The target is a MoaD/ThiS family protein from the Asgard group of archaea, and the sequence used may be a single domain of it. The site centres on a loop that follows a strand, with a helix and another loop nearby. The binder is a nanobody, numbered sequentially along its chain rather than by an antibody scheme.

Target sequence: MNIFIHCFGQVRTITNEAKLSIDVPEGSSITQAIDIFVKKFGEELEKLLYREGKLRDFYSIQIDRNNVRNDELSDTKVEMDQTISIIPFVSGG

Starting nanobody: QVQLQESGGGLVQPGGSLRLSCAASGSTFEIYIMGWYRQPPGKQREWVATIFVDGVTNYADSVKGRFAISRDNAKNTVYLQMNDLKPEDTAVYYCNAFLDGRSSWGQGTQVTVSS

The predicted pose of the binder on its target:
Amino acid sequence: MNIFIHCFGQVRTITNEAKLSIDVPEGSSITQAIDIFVKKFGEELEKLLYREGKLRDFYSIQIDRNNVRNDELSDTKVEMDQTISIIPFVSGG
Amino acid sequence: QVQLQESGGGLVQPGGSLRLSCAASGSTFEIYIMGWYRQPPGKQREWVATIFVDGVTNYADSVKGRFAISRDNAKNTVYLQMNDLKPEDTAVYYCNAFLDGRSSWGQGTQVTVSS
Repeated sequence: MNIFIHCFGQVRTITNEAKLSIDVPEGSSITQAIDIFVKKFGEELEKLLYREGKLRDFYSIQIDRNNVRNDELSDTKVEMDQTISIIPFVSGG
Repeated sequence: QVQLQESGGGLVQPGGSLRLSCAASGSTFEIYIMGWYRQPPGKQREWVATIFVDGVTNYADSVKGRFAISRDNAKNTVYLQMNDLKPEDTAVYYCNAFLDGRSSWGQGTQVTVSS
């Protein structure tokens, strides 16, 4: 099943693409789709996105333009040709 | 290249149960994401269930609560336990193995639910 990843900031620097296509199995949650994406790009992307095997809490996740709460990522299935956006937040200081 | 062979299909009455098996060979089984698909008569193949490397499972809405996917890495086998079978479950059931953006498919096993 084809999906798209929309990359911002340092994620985009690692992928060299703002938007890329990846294949994931049908039935993948957002969490599982991101994990497949991370494994495709290796340790550099893993360290950027994850801490202790979990998505860092300063990333906001959208599917097609709808925000998905971090506690719902594992329970939200991705459908064919949808776009997952991985959006870093910059903390005010 | 992984090779997949399904078994356990047959004729069953509505409300009955079947357990499908899929034996894998020719590659390291435990790194594959495994799944079951089905093709009803005259329809396109549709997704049924997926089991990930870490053991997490997901199901199509039409089979939730009735079907259970499991895997045994020591036996290189994935299973589909099908309970409370309905005529609409009649299909050829296919095993799928997913790795690195590529799928491998078995030949399929026929399941027929009829009174």

Nothing here was tested in the laboratory: all structures and effects on binding are computed. Each variant is built on, and compared with, the best design so far, called the incumbent. Swaps are always in the nanobody.

## Variant 1: F52T and F98L

Phe52 in CDR2 rests against the target's Ser28 and Gln32, and Phe98 in CDR3 against its Asp23, Val24 and Pro25. Predicted effect on affinity of F52T with F98L: strongly detrimental. No reliable binding mode emerges, and the starting design stays. Losing aromatic surface may be responsible, but the swaps cannot be judged separately.

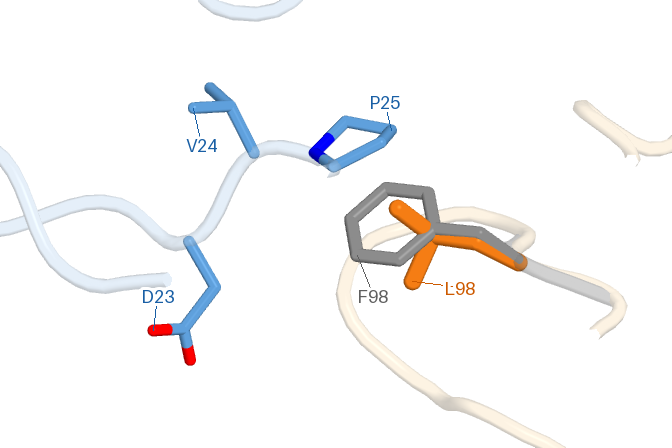
F98L, overlaid on the earlier pose, near the target's Asp23, Val24 and Pro25, with the old side chain gray, the new one orange and target residues blue. Only one of the repeated predictions is pictured each time, with dashes for its possible hydrogen bonds; only those that persist from model to model count as bonds in the text.

## Variant 2: N58Q

Asn58 in CDR2 lies against the target's Gly27 and hydrogen-bonds to its backbone and to Gln32. Variant N58Q is annotated as affinity-lowering in the prediction and is dropped. Its placement is uncertain; the amide, extended by a methylene, may fit poorly against the loop.

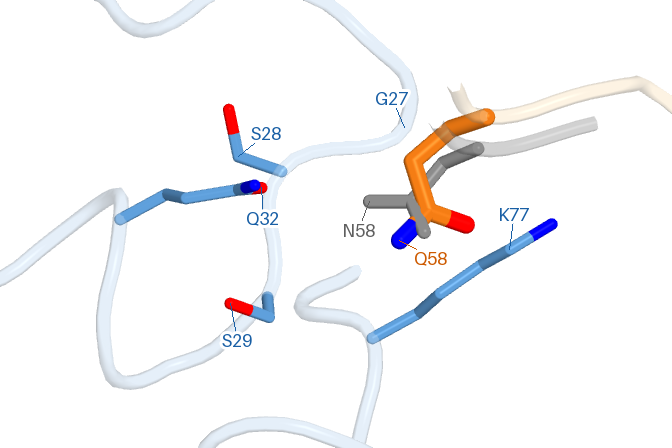
N58Q near the target's Gly27, Ser28 and Gln32.

## Variant 3: I33F and F52L

Ile33 in CDR1 leans on the target's Pro25, and Phe52 on its Ser28 and Gln32. Upon I33F and F52L, the complex is predicted to form far less readily. The variant docks unconvincingly and is discarded. Added bulk at 33, the missing ring at 52, or both could be responsible.

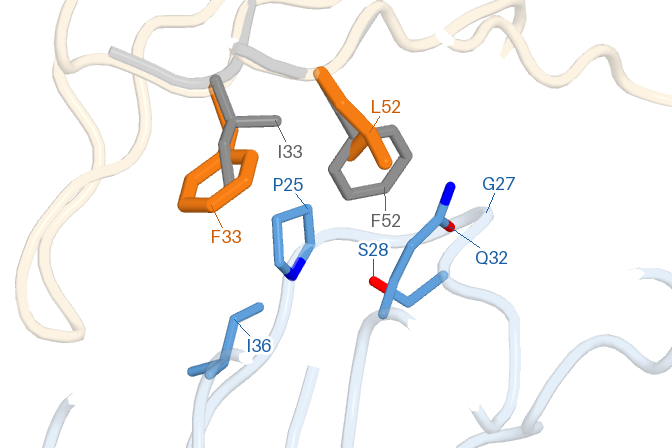
I33F and F52L, overlaid on the earlier pose, near the target's Pro25, Ser28 and Gln32.

## Variant 4: T50Y and F52E

Thr50 in CDR2 hydrogen-bonds to the backbone of the target's Glu26, while Phe52 covers its Ser28 and Gln32. Expected effect on affinity of T50Y with F52E: severely detrimental. No dependable pose is found, and neither swap is kept. Tyrosine may crowd the loop, or glutamate may be a poor substitute for a nonpolar ring.

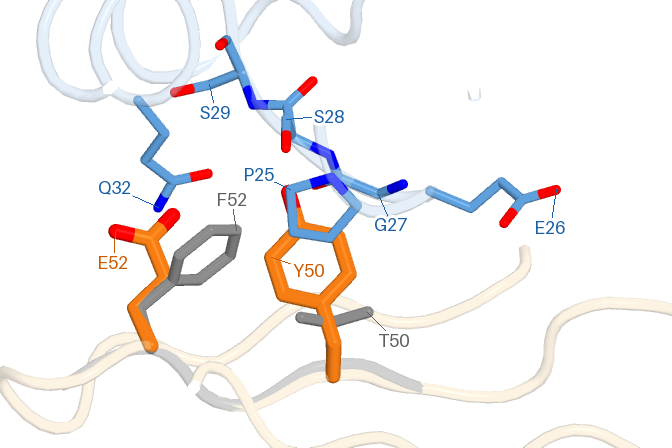
T50Y and F52E, overlaid on the earlier pose, near the target's Glu26, Ser28 and Gln32.

## Variant 5: Y59R

Tyr59 in CDR2 hydrogen-bonds through its backbone to the target's Lys77. Variant Y59R is predicted to preserve affinity, and the incumbent stays. Arg59 has no persistent contact with the target, which suggests that the original bond contributes little.

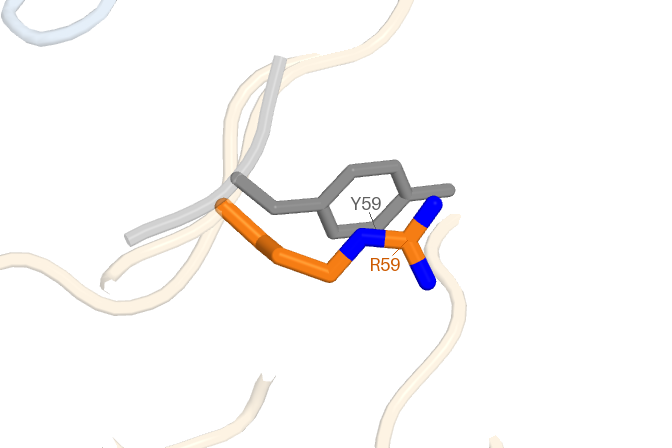
Y59R, with no target residue close enough to draw.

## Variant 6: F52Y

F52Y adds a hydroxyl to the ring that meets the target's Ser28 and Gln32. Upon this swap, the modelled complex forms much less readily. The variant lacks a credible pose and is dropped. Even this small addition is costly, perhaps because the ring's tip has no room or partner for a polar group.

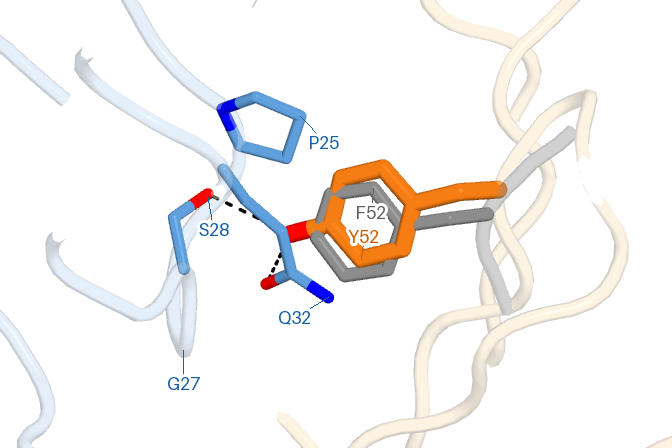
F52Y near the target's Pro25, Gly27, Ser28 and Gln32.

## Variant 7: N58G

N58G removes the side chain that hydrogen-bonds to the target's Gly27 backbone and Gln32. Effect on affinity: none expected, so the incumbent stands. Gly58 keeps no lasting contact. The asparagine's bonds thus appear dispensable, and glutamine's penalty more likely reflects a poor fit than their loss.

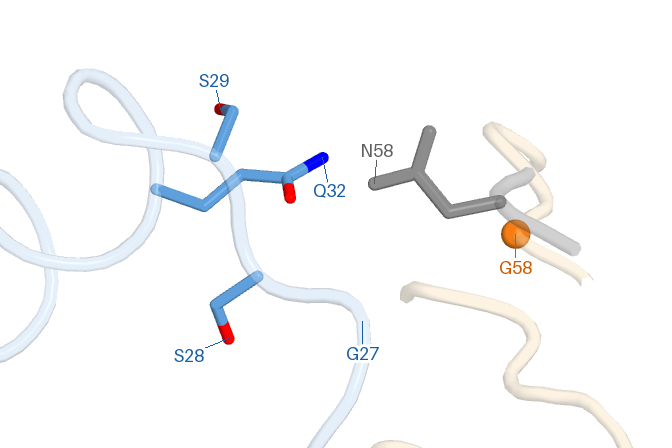
N58G near the target's Gly27, Ser28 and Gln32.

## Variant 8: Y59H

Y59H places a smaller ring on the residue whose backbone bonds to the target's Lys77. The variant is annotated as affinity-preserving in the prediction and is not adopted. His59 only grazes Lys77. As with arginine, the side chain here seems to matter little.

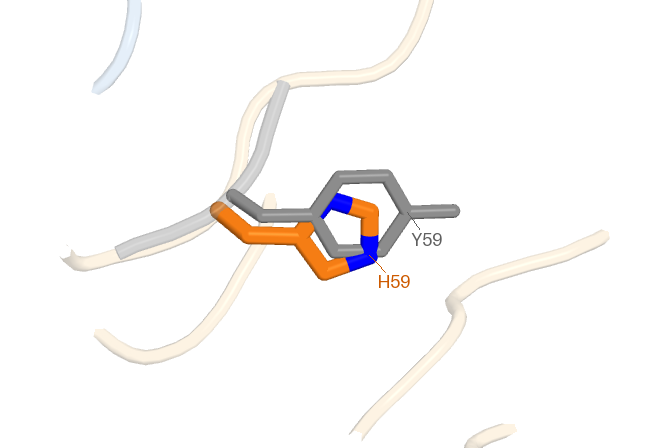
Y59H, with no target residue within drawing range.

## Variant 9: G101S

Gly101 in CDR3 just brushes the target's Asp23. Upon G101S, the complex is predicted to form about as readily, leaving the incumbent in place. Ser101 makes glancing contact with Asp23 and Lys40, and is probably too short to engage either firmly.

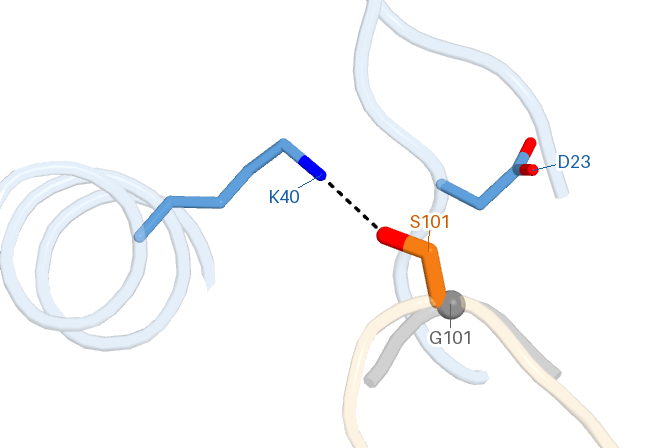
G101S near the target's Asp23 and Lys40.

## Variant 10: G101E

G101E puts an acidic side chain on the same glycine, at the fringe of the target's Asp23. Predicted effect on affinity: beneficial, and the variant becomes the incumbent.

Glu101 forms a salt bridge with the target's Lys40, hydrogen-bonds to the Asp23 backbone, and lies against Ile22 and Asp23. Its reach and charge, which serine lacks, apparently outweigh both the nearby negative charge of Asp23 and the loss of a hydrogen bond from framework Tyr37 to the target's Glu26.

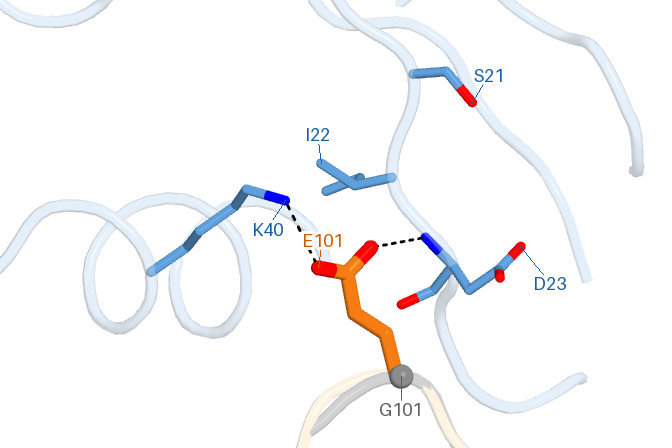
G101E near the target's Ile22, Asp23 and Lys40.

## Variant 11: F98W

F98W enlarges the ring lying across the target's Asp23, Val24 and Pro25. The variant is predicted to enhance affinity and takes over as incumbent, retaining G101E.

Trp98 still covers Val24 and Pro25, extends to Ile36 in the helix, and hydrogen-bonds to Asp23. The close approach of like charges between Glu101 and Asp23 also disappears. The indole probably suits this patch by combining a broad nonpolar face with a hydrogen-bond donor.

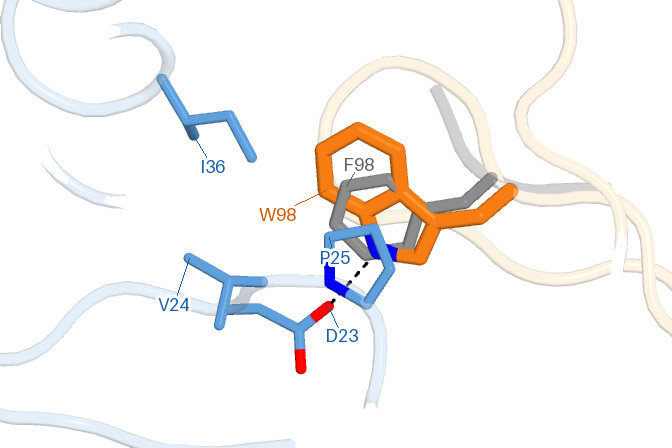
F98W near the target's Asp23, Val24, Pro25 and Ile36.

## Variant 12: I33W and N58Y

In the incumbent, Ile33 contacts the target's Pro25, and Asn58 sits against its Gly27, bonding to the backbone. Upon I33W and N58Y, the complex is expected to form far less readily. No trustworthy pose results, and both swaps are discarded. Crowding of the loop is plausible, though either large ring could cause it.

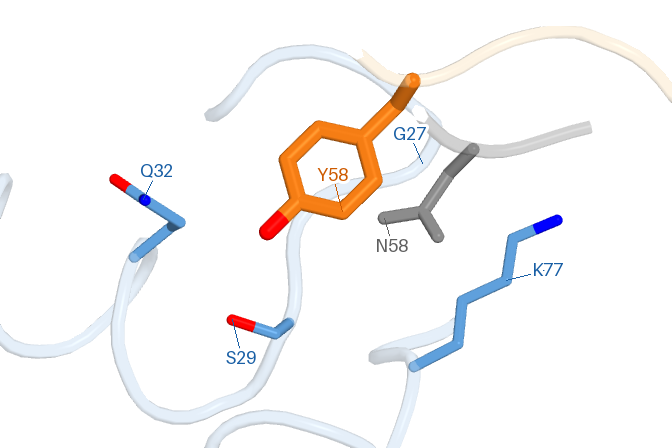
N58Y near the target's Gly27, Gln32 and Lys77.

## Variant 13: V56I and N58K

Val56 in CDR2 skims the target's Gln32, and Asn58 bonds to its Gly27 backbone. Effect on affinity of V56I with N58K: none expected, and the incumbent remains.

Ile56 stays marginal. Lys58 lies against Gly27 and hydrogen-bonds to the backbone of the target's Ser74, while Tyr59 loses its bond to Lys77. These changes may offset one another. Since lysine is accommodated here, length alone is unlikely to explain glutamine's result.

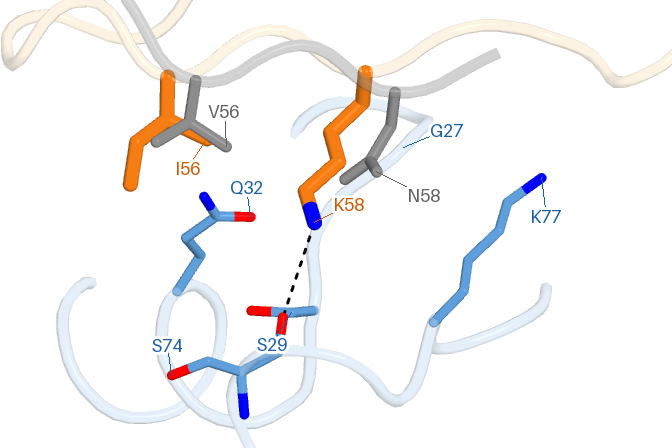
V56I and N58K near the target's Gly27, Gln32 and Ser74.

## Variant 14: T50N and V56K

Thr50 bonds to the backbone of the target's Glu26, and Val56 makes only slight contact with its Gln32. The variant with T50N and V56K is annotated as affinity-enhancing in the prediction, and both swaps enter the incumbent.

Asn50 keeps the Glu26 bond, and Lys56 remains peripheral. Phe52 loses contact with the target's Ser28, and Asn58 its bond to the Gly27 backbone. These contacts do not explain the gain, which cannot be assigned to either swap.

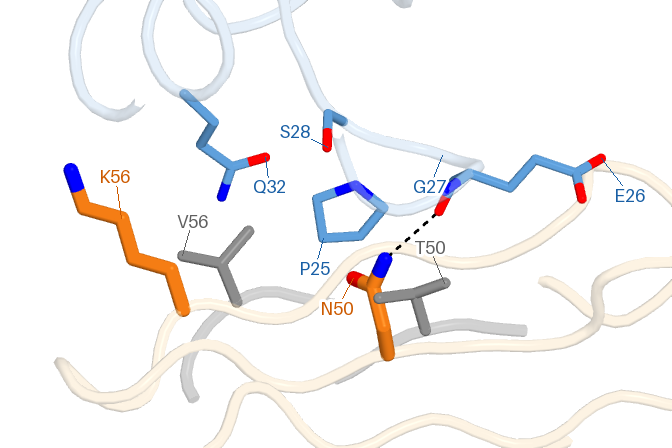
T50N and V56K near the target's Glu26, Gly27 and Gln32.

## Variant 15: W98R

Trp98 hydrogen-bonds to the target's Asp23 and covers its Val24, Pro25 and Ile36. Upon W98R, the complex is predicted to form much less readily. The variant has no well-defined pose and is dropped. Arginine could in principle pair with Asp23, but a flexible, charged chain probably cannot replace a ring on this largely nonpolar patch.

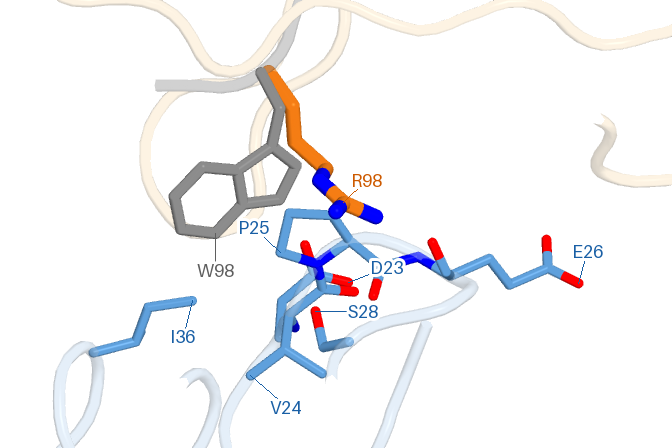
W98R, overlaid on the earlier pose, near the target's Asp23, Val24, Pro25 and Ile36.

## Variant 16: W98Y

W98Y substitutes a phenol for the indole that spans the target's Asp23, Val24, Pro25 and Ile36. Effect on affinity: none expected, so tryptophan is retained.

Tyr98 lies over Asp23, Val24 and Pro25 and hydrogen-bonds to the Asp23 backbone, while Glu101 gains contact with Ile22. The Ile36 contact is lost, suggesting that an aromatic ring with a donor matters more than reaching the helix.

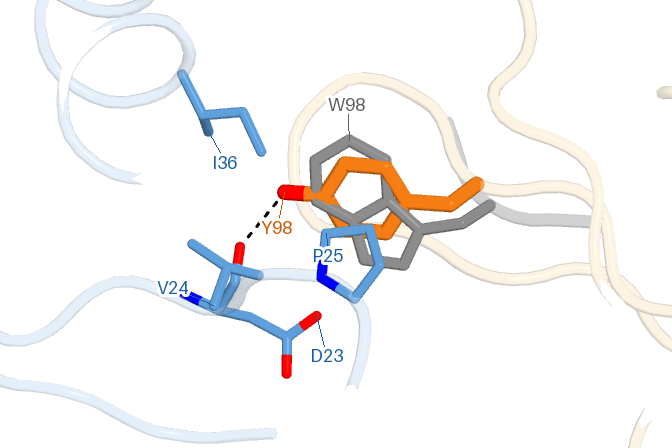
W98Y near the target's Asp23, Val24, Pro25 and Ile36.

## The resulting design

The best design is variant 14, carrying T50N, V56K, F98W and G101E. It is predicted to bind far better than the starting nanobody, with a confidently modelled interface.

Final sequence: QVQLQESGGGLVQPGGSLRLSCAASGSTFEIYIMGWYRQPPGKQREWVANIFVDGKTNYADSVKGRFAISRDNAKNTVYLQMNDLKPEDTAVYYCNAWLDERSSWGQGTQVTVSS

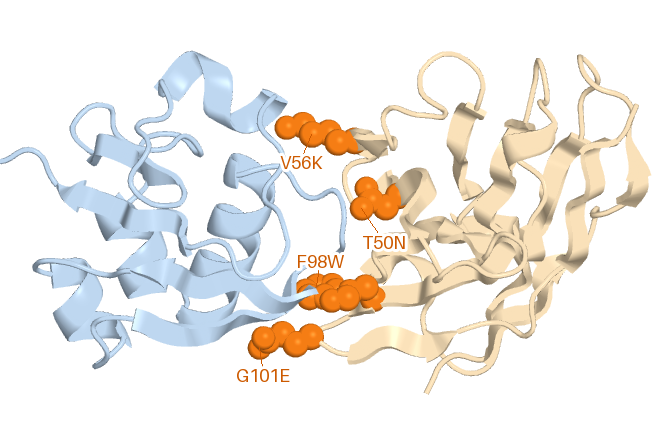
The whole final complex, with the target pale blue, the nanobody pale orange and side chains that differ from the start as orange spheres.

## What this target wants

In CDR3, the predictions favor an aromatic hydrogen-bond donor at 98, tryptophan or tyrosine, over the target's Asp23, Val24 and Pro25. They also favor glutamate at 101, reaching the target's Lys40 and Asp23 backbone.

Around the central loop, they favor keeping Phe52 against the target's Gln32, Ile33 against its Pro25, and a small polar residue at 50 bonding to its Glu26 backbone. Asn50 is favored together with Lys56, though neither was tried alone. Framework Trp47 meets the target's Glu26, Gly27 and Lys77, and framework Asp61 forms a salt bridge with Lys77; neither was varied. Position 59 accepts arginine or histidine, and 58 accepts glycine or, alongside V56I, lysine.

The predictions disfavor arginine at 98, glutamine at 58 and tyrosine at 52, where every replacement tried belongs to a much poorer variant. Large rings at 33, 50 and 58, and leucine at 98, are also suspect, although each appears only in combination with another swap.